The target is FAD assembly factor SdhE from Thiomicrospira.

Target sequence: MNDTWRQLALAARRGNAEAEQLLAPFIDQLRHHPQQLAVQAETLAGLLAQEEQDLLIWLLDPGKAPAHWQALLTQIRRCYQQRLNSQQ

Starting minibinder sequence: MMSEIIAALMKLKENESEREARRLLNLAKEQYKLVKEELAEEAEEGGEDSEEEIAELEEEIVFLEIIIRIIERLLRRIERRSQ

Here is the predicted structure of the unmutated complex.
Amino acid sequence: MNDTWRQLALAARRGNAEAEQLLAPFIDQLRHHPQQLAVQAETLAGLLAQEEQDLLIWLLDPGKAPAHWQALLTQIRRCYQQRLNSQQ
Amino acid sequence: MMSEIIAALMKLKENESEREARRLLNLAKEQYKLVKEELAEEAEEGGEDSEEEIAELEEEIVFLEIIIRIIERLLRRIERRSQ
Repeated sequence: MNDTWRQLALAARRGNAEAEQLLAPFIDQLRHHPQQLAVQAETLAGLLAQEEQDLLIWLLDPGKAPAHWQALLTQIRRCYQQRLNSQQ
Repeated sequence: MMSEIIAALMKLKENESEREARRLLNLAKEQYKLVKEELAEEAEEGGEDSEEEIAELEEEIVFLEIIIRIIERLLRRIERRSQ
């Protein structure tokens, strides 16, 4: 649980600042929702293992991603959007 | 238009052309202004279809801001390198 989350949080640390910023709200949300983390951890780990440029493209345009990651990418984007809206 | 801007961004990351970076930055900023204007108009009109259109426009604004920051960072890197 904490170990799983910590492994995902480390994987979400990126050389690309924009990709890391896009991922951070979703990673933070998972810390506080252990059932969601348990369900999504394996799929998220697979996504985070992809090449940096592919991941950035897919975060900006989920339609270009393999179908099995599109729902997760959409959730990541929504979480980011909600965090920005709450900071207004 | 978003798909076109993202495709151009991908080419720009490969070739790092200063001229193309400036062109794409202007295009992204122009699109940002247009989307914000469209959002304001939709928000005042209301109606059943307006909620979904507003959400789509809000999403575009969020990701255009990110794209603009990416291009600005890239342009600063290109300019520093040509120094």

All structures and binding changes described here are computer predictions, and none has been measured.

Our calculations indicate that M10A+F63Q in the binder disfavors complex formation relative to the starting design. F63, on the binder's third helix, lies against target L22 and R77. Glutamine gives up that packing for a hydrogen bond to the backbone of target L60, and the binder shifts. On the first helix, alanine at position 10 still touches target I57 and adds Q53. The lost aromatic surface is a plausible cost, though either mutation could contribute. The starting design remains the current lead.

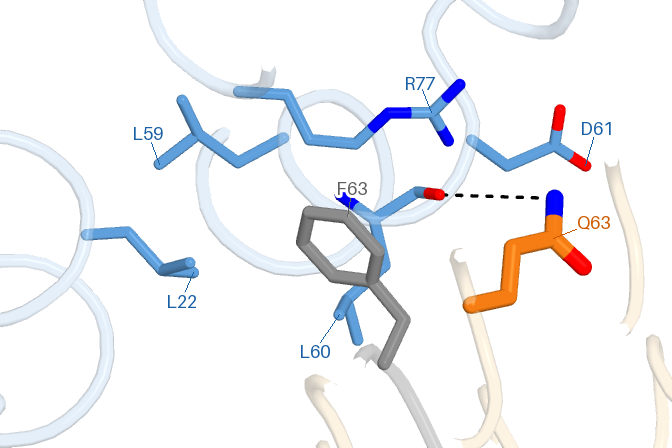
F63Q near target L22, L60 and R77, with the old side chain in gray, the new one in orange and target residues in blue. Dashes in these pictures mark polar contacts in a single prediction; the text counts only contacts that most of the models share.

With M10A+F63A, the binder is predicted to underperform the current lead by a wide margin. A10 keeps its contact with target I57, but A63 only grazes target L60 and R77 and no longer reaches L22. Because this candidate shares M10A with the previous one, alanine appears to be an even poorer substitute for F63 than glutamine, perhaps because it neither fills the space nor offers a side-chain hydrogen bond.

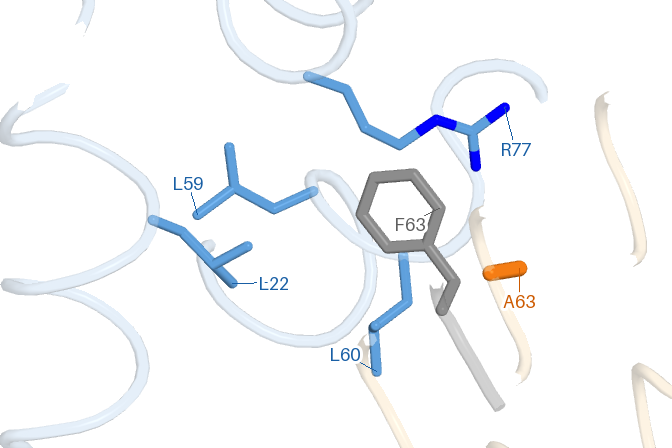
F63A with target L22, L60 and R77.

The modelled effect of E59T+R73V is a much looser hold on the target. These mutations remove salt bridges at opposite ends of the third helix's binding face: binder E59 with target R77, and binder R73 with target E18. Threonine merely brushes target Y80, Q81 and L84, valine finds no lasting partner, and the binder moves. The charge pairs may help keep the helix in register, but their separate contributions are unknown.

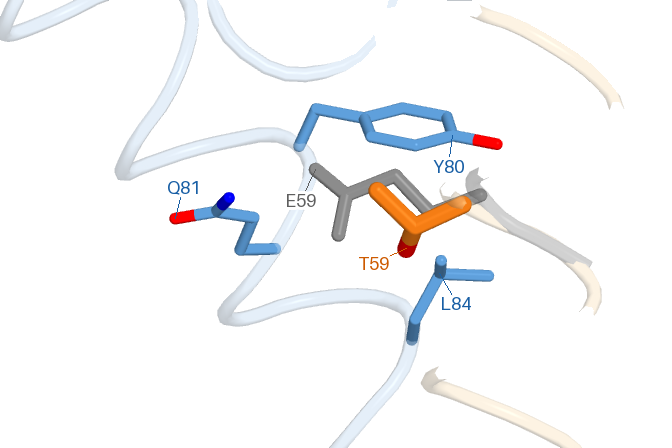
E59T with target Y80, Q81 and L84, the old binder overlaid on the new pose.

With E59L+I66K in place, predicted binding falls sharply. No reliable placement of the binder emerges, so only the old contacts can guide us. Leucine cannot replace E59's salt bridge to target R77, and lysine puts a charge where I66 nestles among target E18, L22 and Y80. Even with a glutamate nearby, burying that charge could be costly.

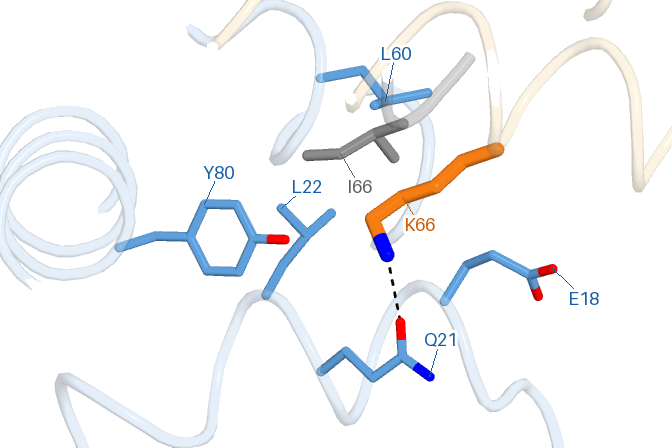
I66K with target E18, L22, L60 and Y80.

The calculations indicate that F63I+R69W strongly disfavors complex formation. I63 touches target L60 and R77 but misses L22. Further along the third helix, W69 rests on target E18 and Q21 in place of the hydrogen bond that R69 makes to target Y80. Binder I67 also loses its contact with target L60. Both new side chains are hydrophobic and both find partners, yet together they do not make up for what is lost.

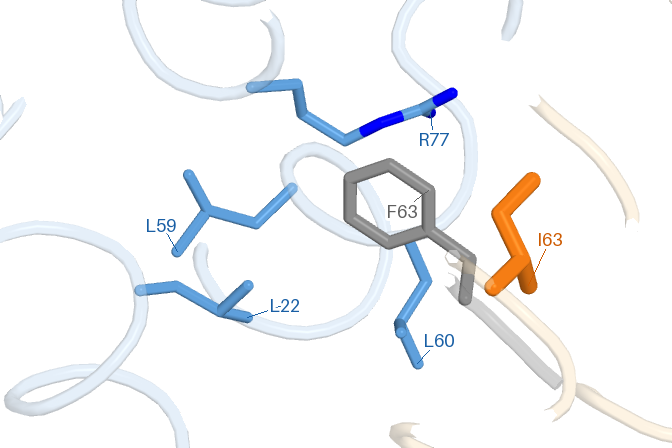
F63I with target L22, L60 and R77.

The candidate carrying E59S+F63Y is expected to perform far below the current lead. S59 has no salt bridge to target R77 and hardly reaches target Q81. Y63 keeps an aromatic ring against R77, but it contacts and hydrogen-bonds to Q81 instead of meeting target L22. The hydroxyl may draw the ring toward a polar partner, although the missing salt bridge could also explain the result.

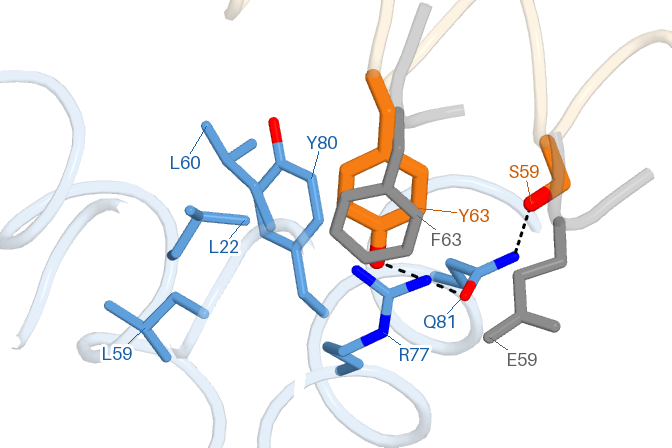
F63Y and E59S with target L22, R77, Y80 and Q81.

For I70V, the predicted hold on the target is tighter. Valine is one carbon smaller than isoleucine and touches the same target residues, E18 and L56, from the third helix. The visible changes are on the first helix: binder I6 and M10 gain contact with target K64, and binder L9 with target I57, while binder S3 loses its hydrogen bond to target D61. A smaller side chain here may let the two helices settle more favorably. I70V is carried forward as the current lead.

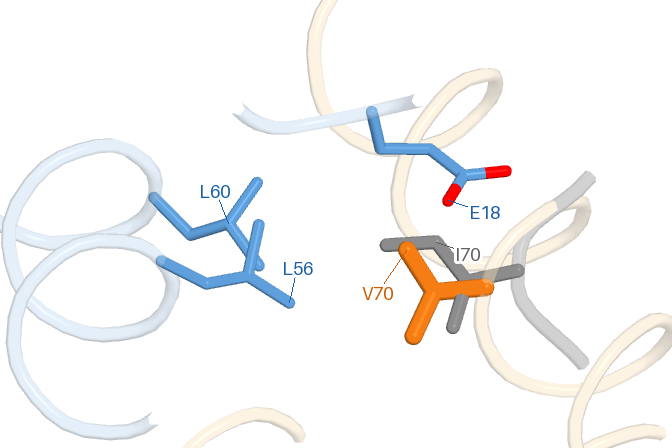
I70V with target E18, L56 and L60.

With I66M in place, computed binding stays about level. Methionine occupies the same site among target E18, L22, L60 and Y80 as isoleucine does in the current lead. Nearby, binder R69 gains a hydrogen bond to target Q21, while binder V62 loses touch with target L84. The site seems to accept a flexible nonpolar chain as readily as a branched one, and the lead is unchanged.

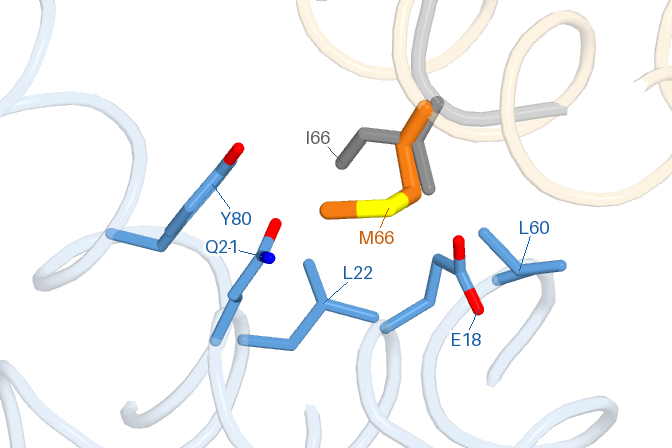
I66M with target E18, L22, L60 and Y80.

Our calculations indicate that I66Y+R73I weighs heavily against complex formation. The binder has no dependable predicted position, so there are no new contacts to read. Tyrosine brings a rigid ring and a hydroxyl into the largely nonpolar site around target L22 and L60, while isoleucine removes R73's salt bridge to target E18. Either could be responsible.

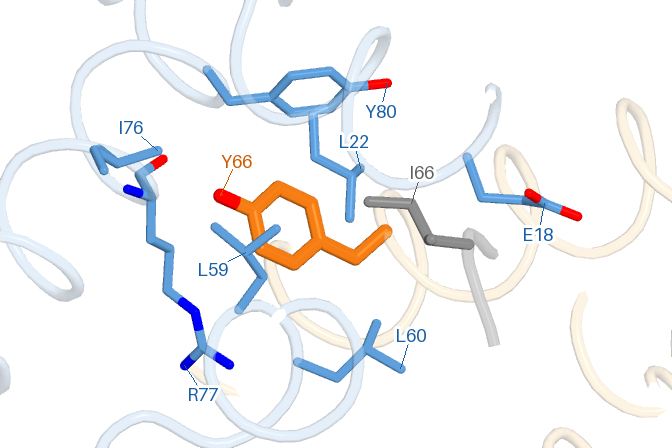
I66Y with target E18, L22, L60 and Y80.

With V62L, the binder is predicted to underperform the current lead. V62 sits on the third helix against target Y80 and L84. The longer leucine keeps L84 but trades the aromatic face of Y80 for the polar Q81. Since this is a single mutation, it suggests that compact valine fits this spot better than a larger hydrophobic side chain.

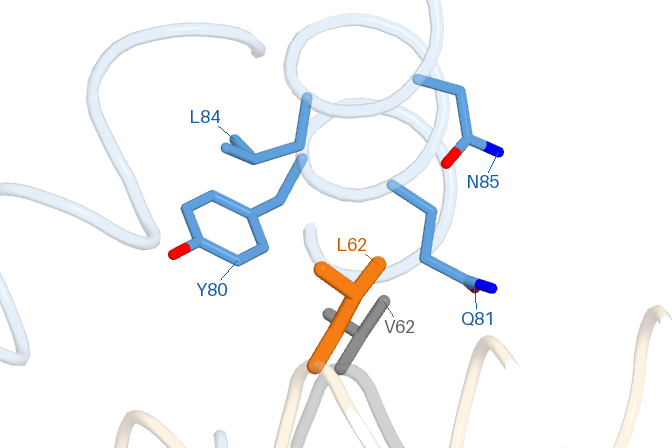
V62L with target Y80, Q81 and L84.

A55P leaves the modelled hold neither tighter nor looser. Position 55 lies in the early part of the binder's third helix, and neither alanine nor proline makes a persistent contact with the target. Proline usually destabilizes a helix, so an unchanged interface should not be read as evidence that the fold is equally stable. The mutation is not kept.

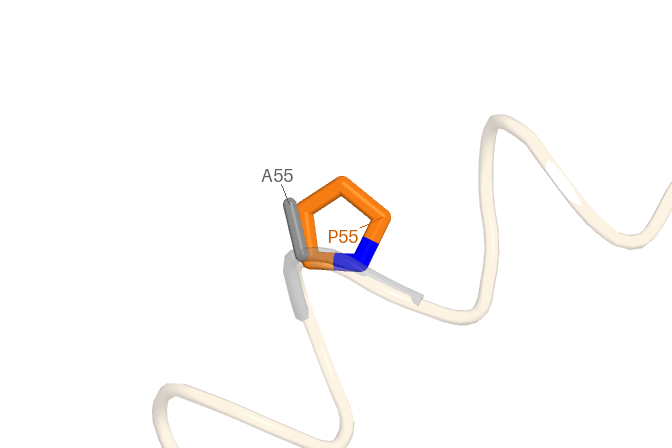
A55P, with no target residue close enough to be drawn.

With E58Q in place, predicted binding holds steady. This third-helix position does not engage the target as either glutamate or glutamine, so removing its charge breaks no pairing across the interface. Its neighbor, binder E59, does pair with target R77, a reminder that adjacent residues on a helix point in different directions. The current lead keeps E58.

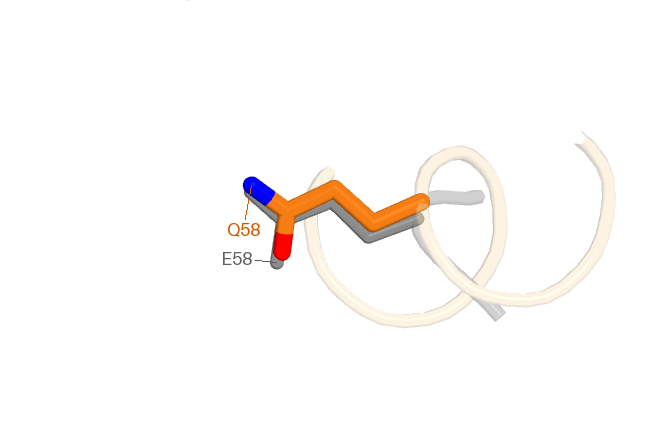
E58Q, with no target residue near enough to show.

By our calculations, F63L+V70A strongly disfavors the complex. L63 contacts target L60 and R77 but, like isoleucine before it, loses L22. A70 keeps target E18 and no longer reaches target L56, and binder I66 loses target L60. Both mutations strip nonpolar surface from the center of the interface. Their effects cannot be separated, but the gain from valine gives no reason to assume that smaller is always better at position 70.

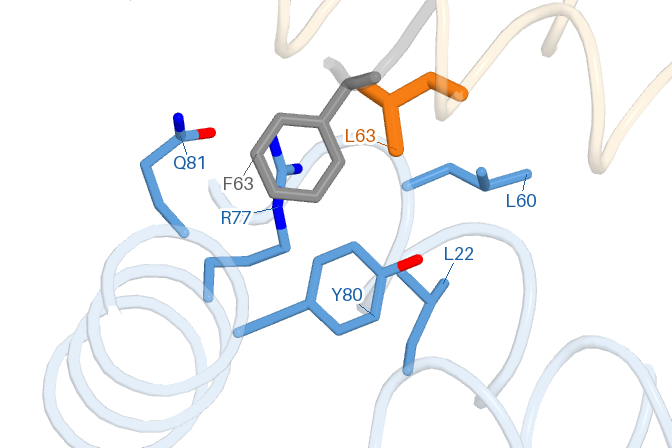
F63L with target L22, L60 and R77.

The L9M+E59D candidate is expected to underperform the current lead substantially. On the first helix, M9 loses leucine's contact with target I57 and only skims target L60, while binder I6 and M10 come away from target K64. D59 preserves the salt bridge to target R77 and adds a hydrogen bond to target Q81. Keeping the charge pair is therefore not enough here. The cost may lie in the weakened first-helix packing, in aspartate's shorter reach, or in both.

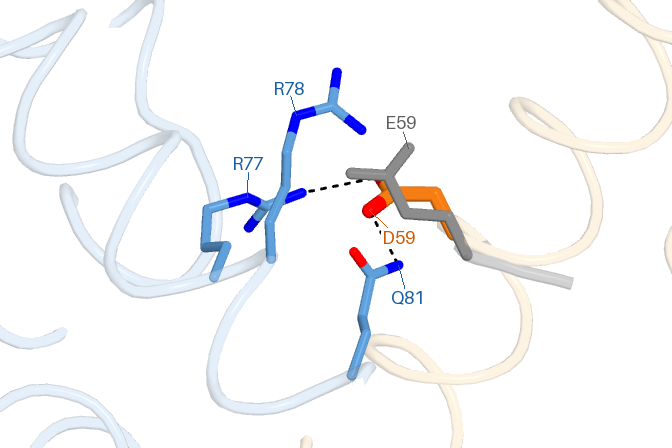
E59D with target R77, R78 and Q81.

F63T gives a looser predicted hold on the target. Threonine hydrogen-bonds to target R77 in place of the ring's packing against L22 and R77. The binder shifts: its I6 loses target D61 and K64, and its L9 loses target I57, although its M10 and K13 find new partners. With only position 63 changed, this is direct support for keeping the phenylalanine, whose ring probably helps set the position of the whole binder.

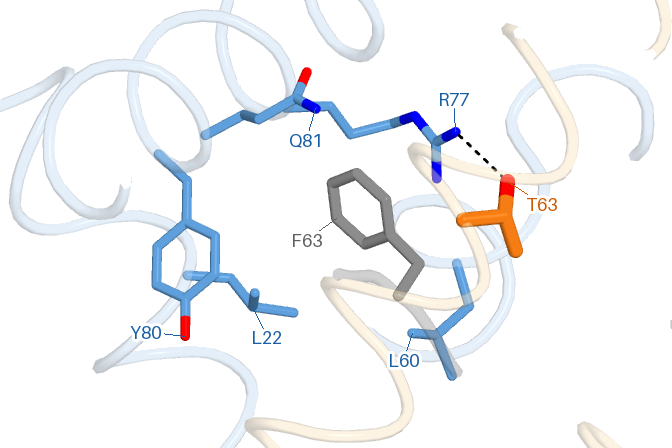
F63T with target L22, L60 and R77.

With I66F+V70R in place, computed binding stays roughly level. F66 keeps target E18, L22 and L60 but loses Y80. R70 gives up target L56 and forms a salt bridge with target E18, as does binder K13. The first helix also exchanges contacts, losing those with target K64 and regaining the hydrogen bond from binder S3 to target D61. New polar interactions may offset lost packing. The pair shows that an aromatic ring at 66 and a charge at 70 can be accommodated together, but it is not adopted.

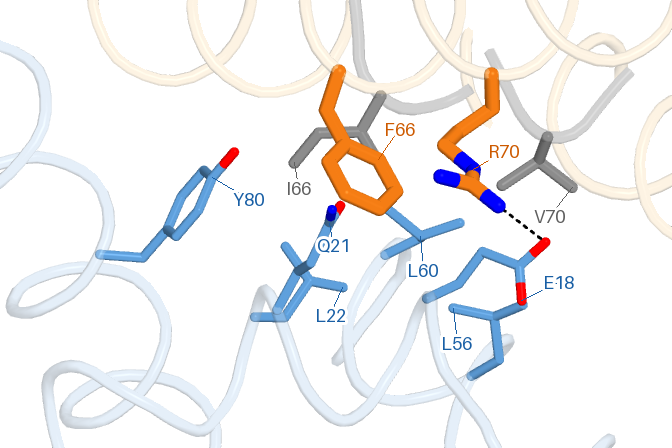
I66F and V70R with target E18, L22, L56, L60 and Y80.

Our calculations indicate that A7D+I66M favors complex formation over the current lead. On the first helix, A7 scarcely touches target K64, whereas aspartate forms a salt bridge with it. M66 again fills the site among target E18, L22, L60 and Y80, and binder R69 gains a hydrogen bond to Y80. Because I66M alone is neutral on the same lead, the new charge pair is the likely source of the gain, though A7D is not tested without the methionine. Both mutations join I70V in the current lead.

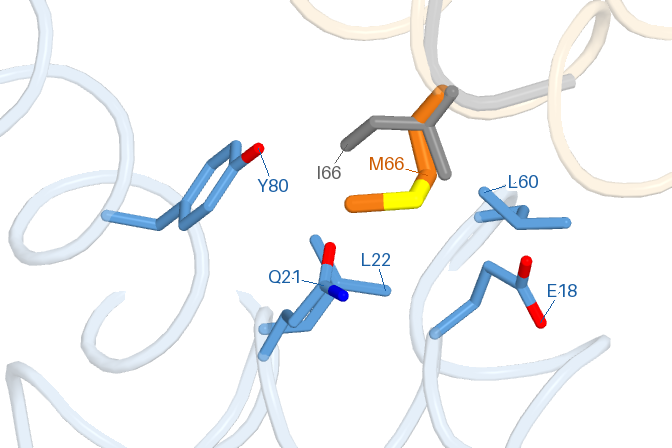
I66M with target E18, Q21, L22, L60 and Y80.

With R69Q, the binder is predicted to perform like the current lead. Glutamine replaces arginine's hydrogen bond to target Y80 with one to target Q21 and lies against target E18, while binder L9 loses target I57. Position 69 seems able to exchange one polar partner for another without needing a positive charge. R69 stays.

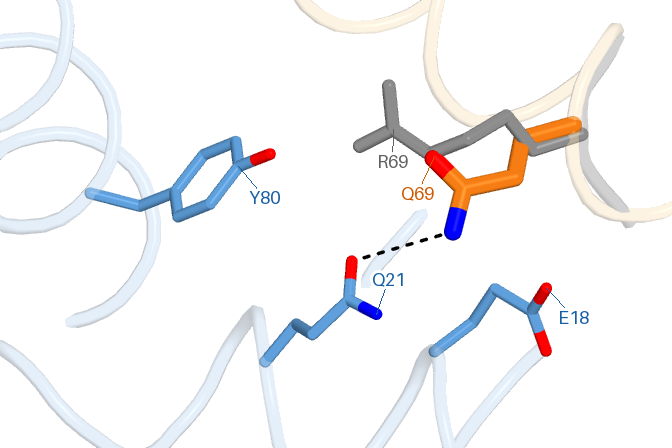
R69Q with target E18, Q21 and Y80.

The best design overall is A7D+I66M+I70V, which has a confidently modelled interface and is predicted to bind better than the starting design.

Final sequence: MMSEIIDALMKLKENESEREARRLLNLAKEQYKLVKEELAEEAEEGGEDSEEEIAELEEEIVFLEMIIRVIERLLRRIERRSQ

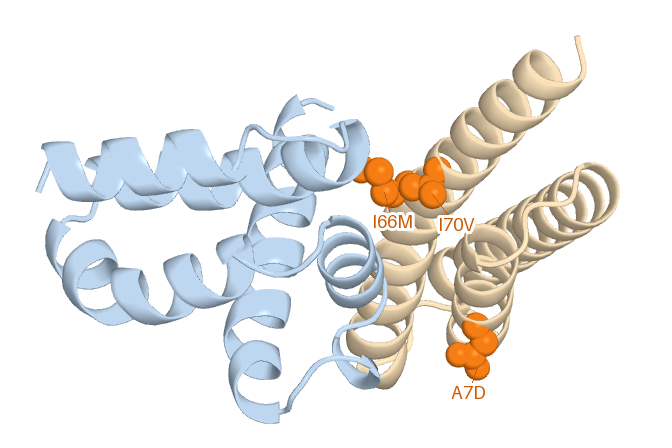
The whole final complex, with the target in pale blue, the binder in pale orange and the side chains that differ from the start as orange spheres.

Against this target, the predictions favor a closely fitted nonpolar center on the binder's third helix. Position 63 does best as phenylalanine, lying against target L22, R77 and Y80. Every replacement loses L22 and fares worse, although only threonine is tested alone. Position 66 takes isoleucine or methionine among target E18, L22, L60 and Y80, and binder I67, never varied, also covers L60. Valine is preferred to leucine at 62, beside target Y80, and to isoleucine at 70, beside target E18 and L56. On the first helix, binder I6, L9 and M10 cover target I57, with I6 also reaching L60.

Around that center, the predictions favor complementary charges: binder D7 with target K64, binder E59 with target R77, and binder R73 with target E18. The evidence for these comes from paired mutations, so their individual worth is uncertain. Position 69 accepts arginine or glutamine, and the substitutions at 55 and 58, away from the target, make little difference.

The changes to avoid are replacing F63 and enlarging V62. Combinations that alter E59 or R73, put lysine or tyrosine at 66, or cut position 70 down to alanine also fare badly in the predictions, and are best treated as risky until each mutation is examined alone.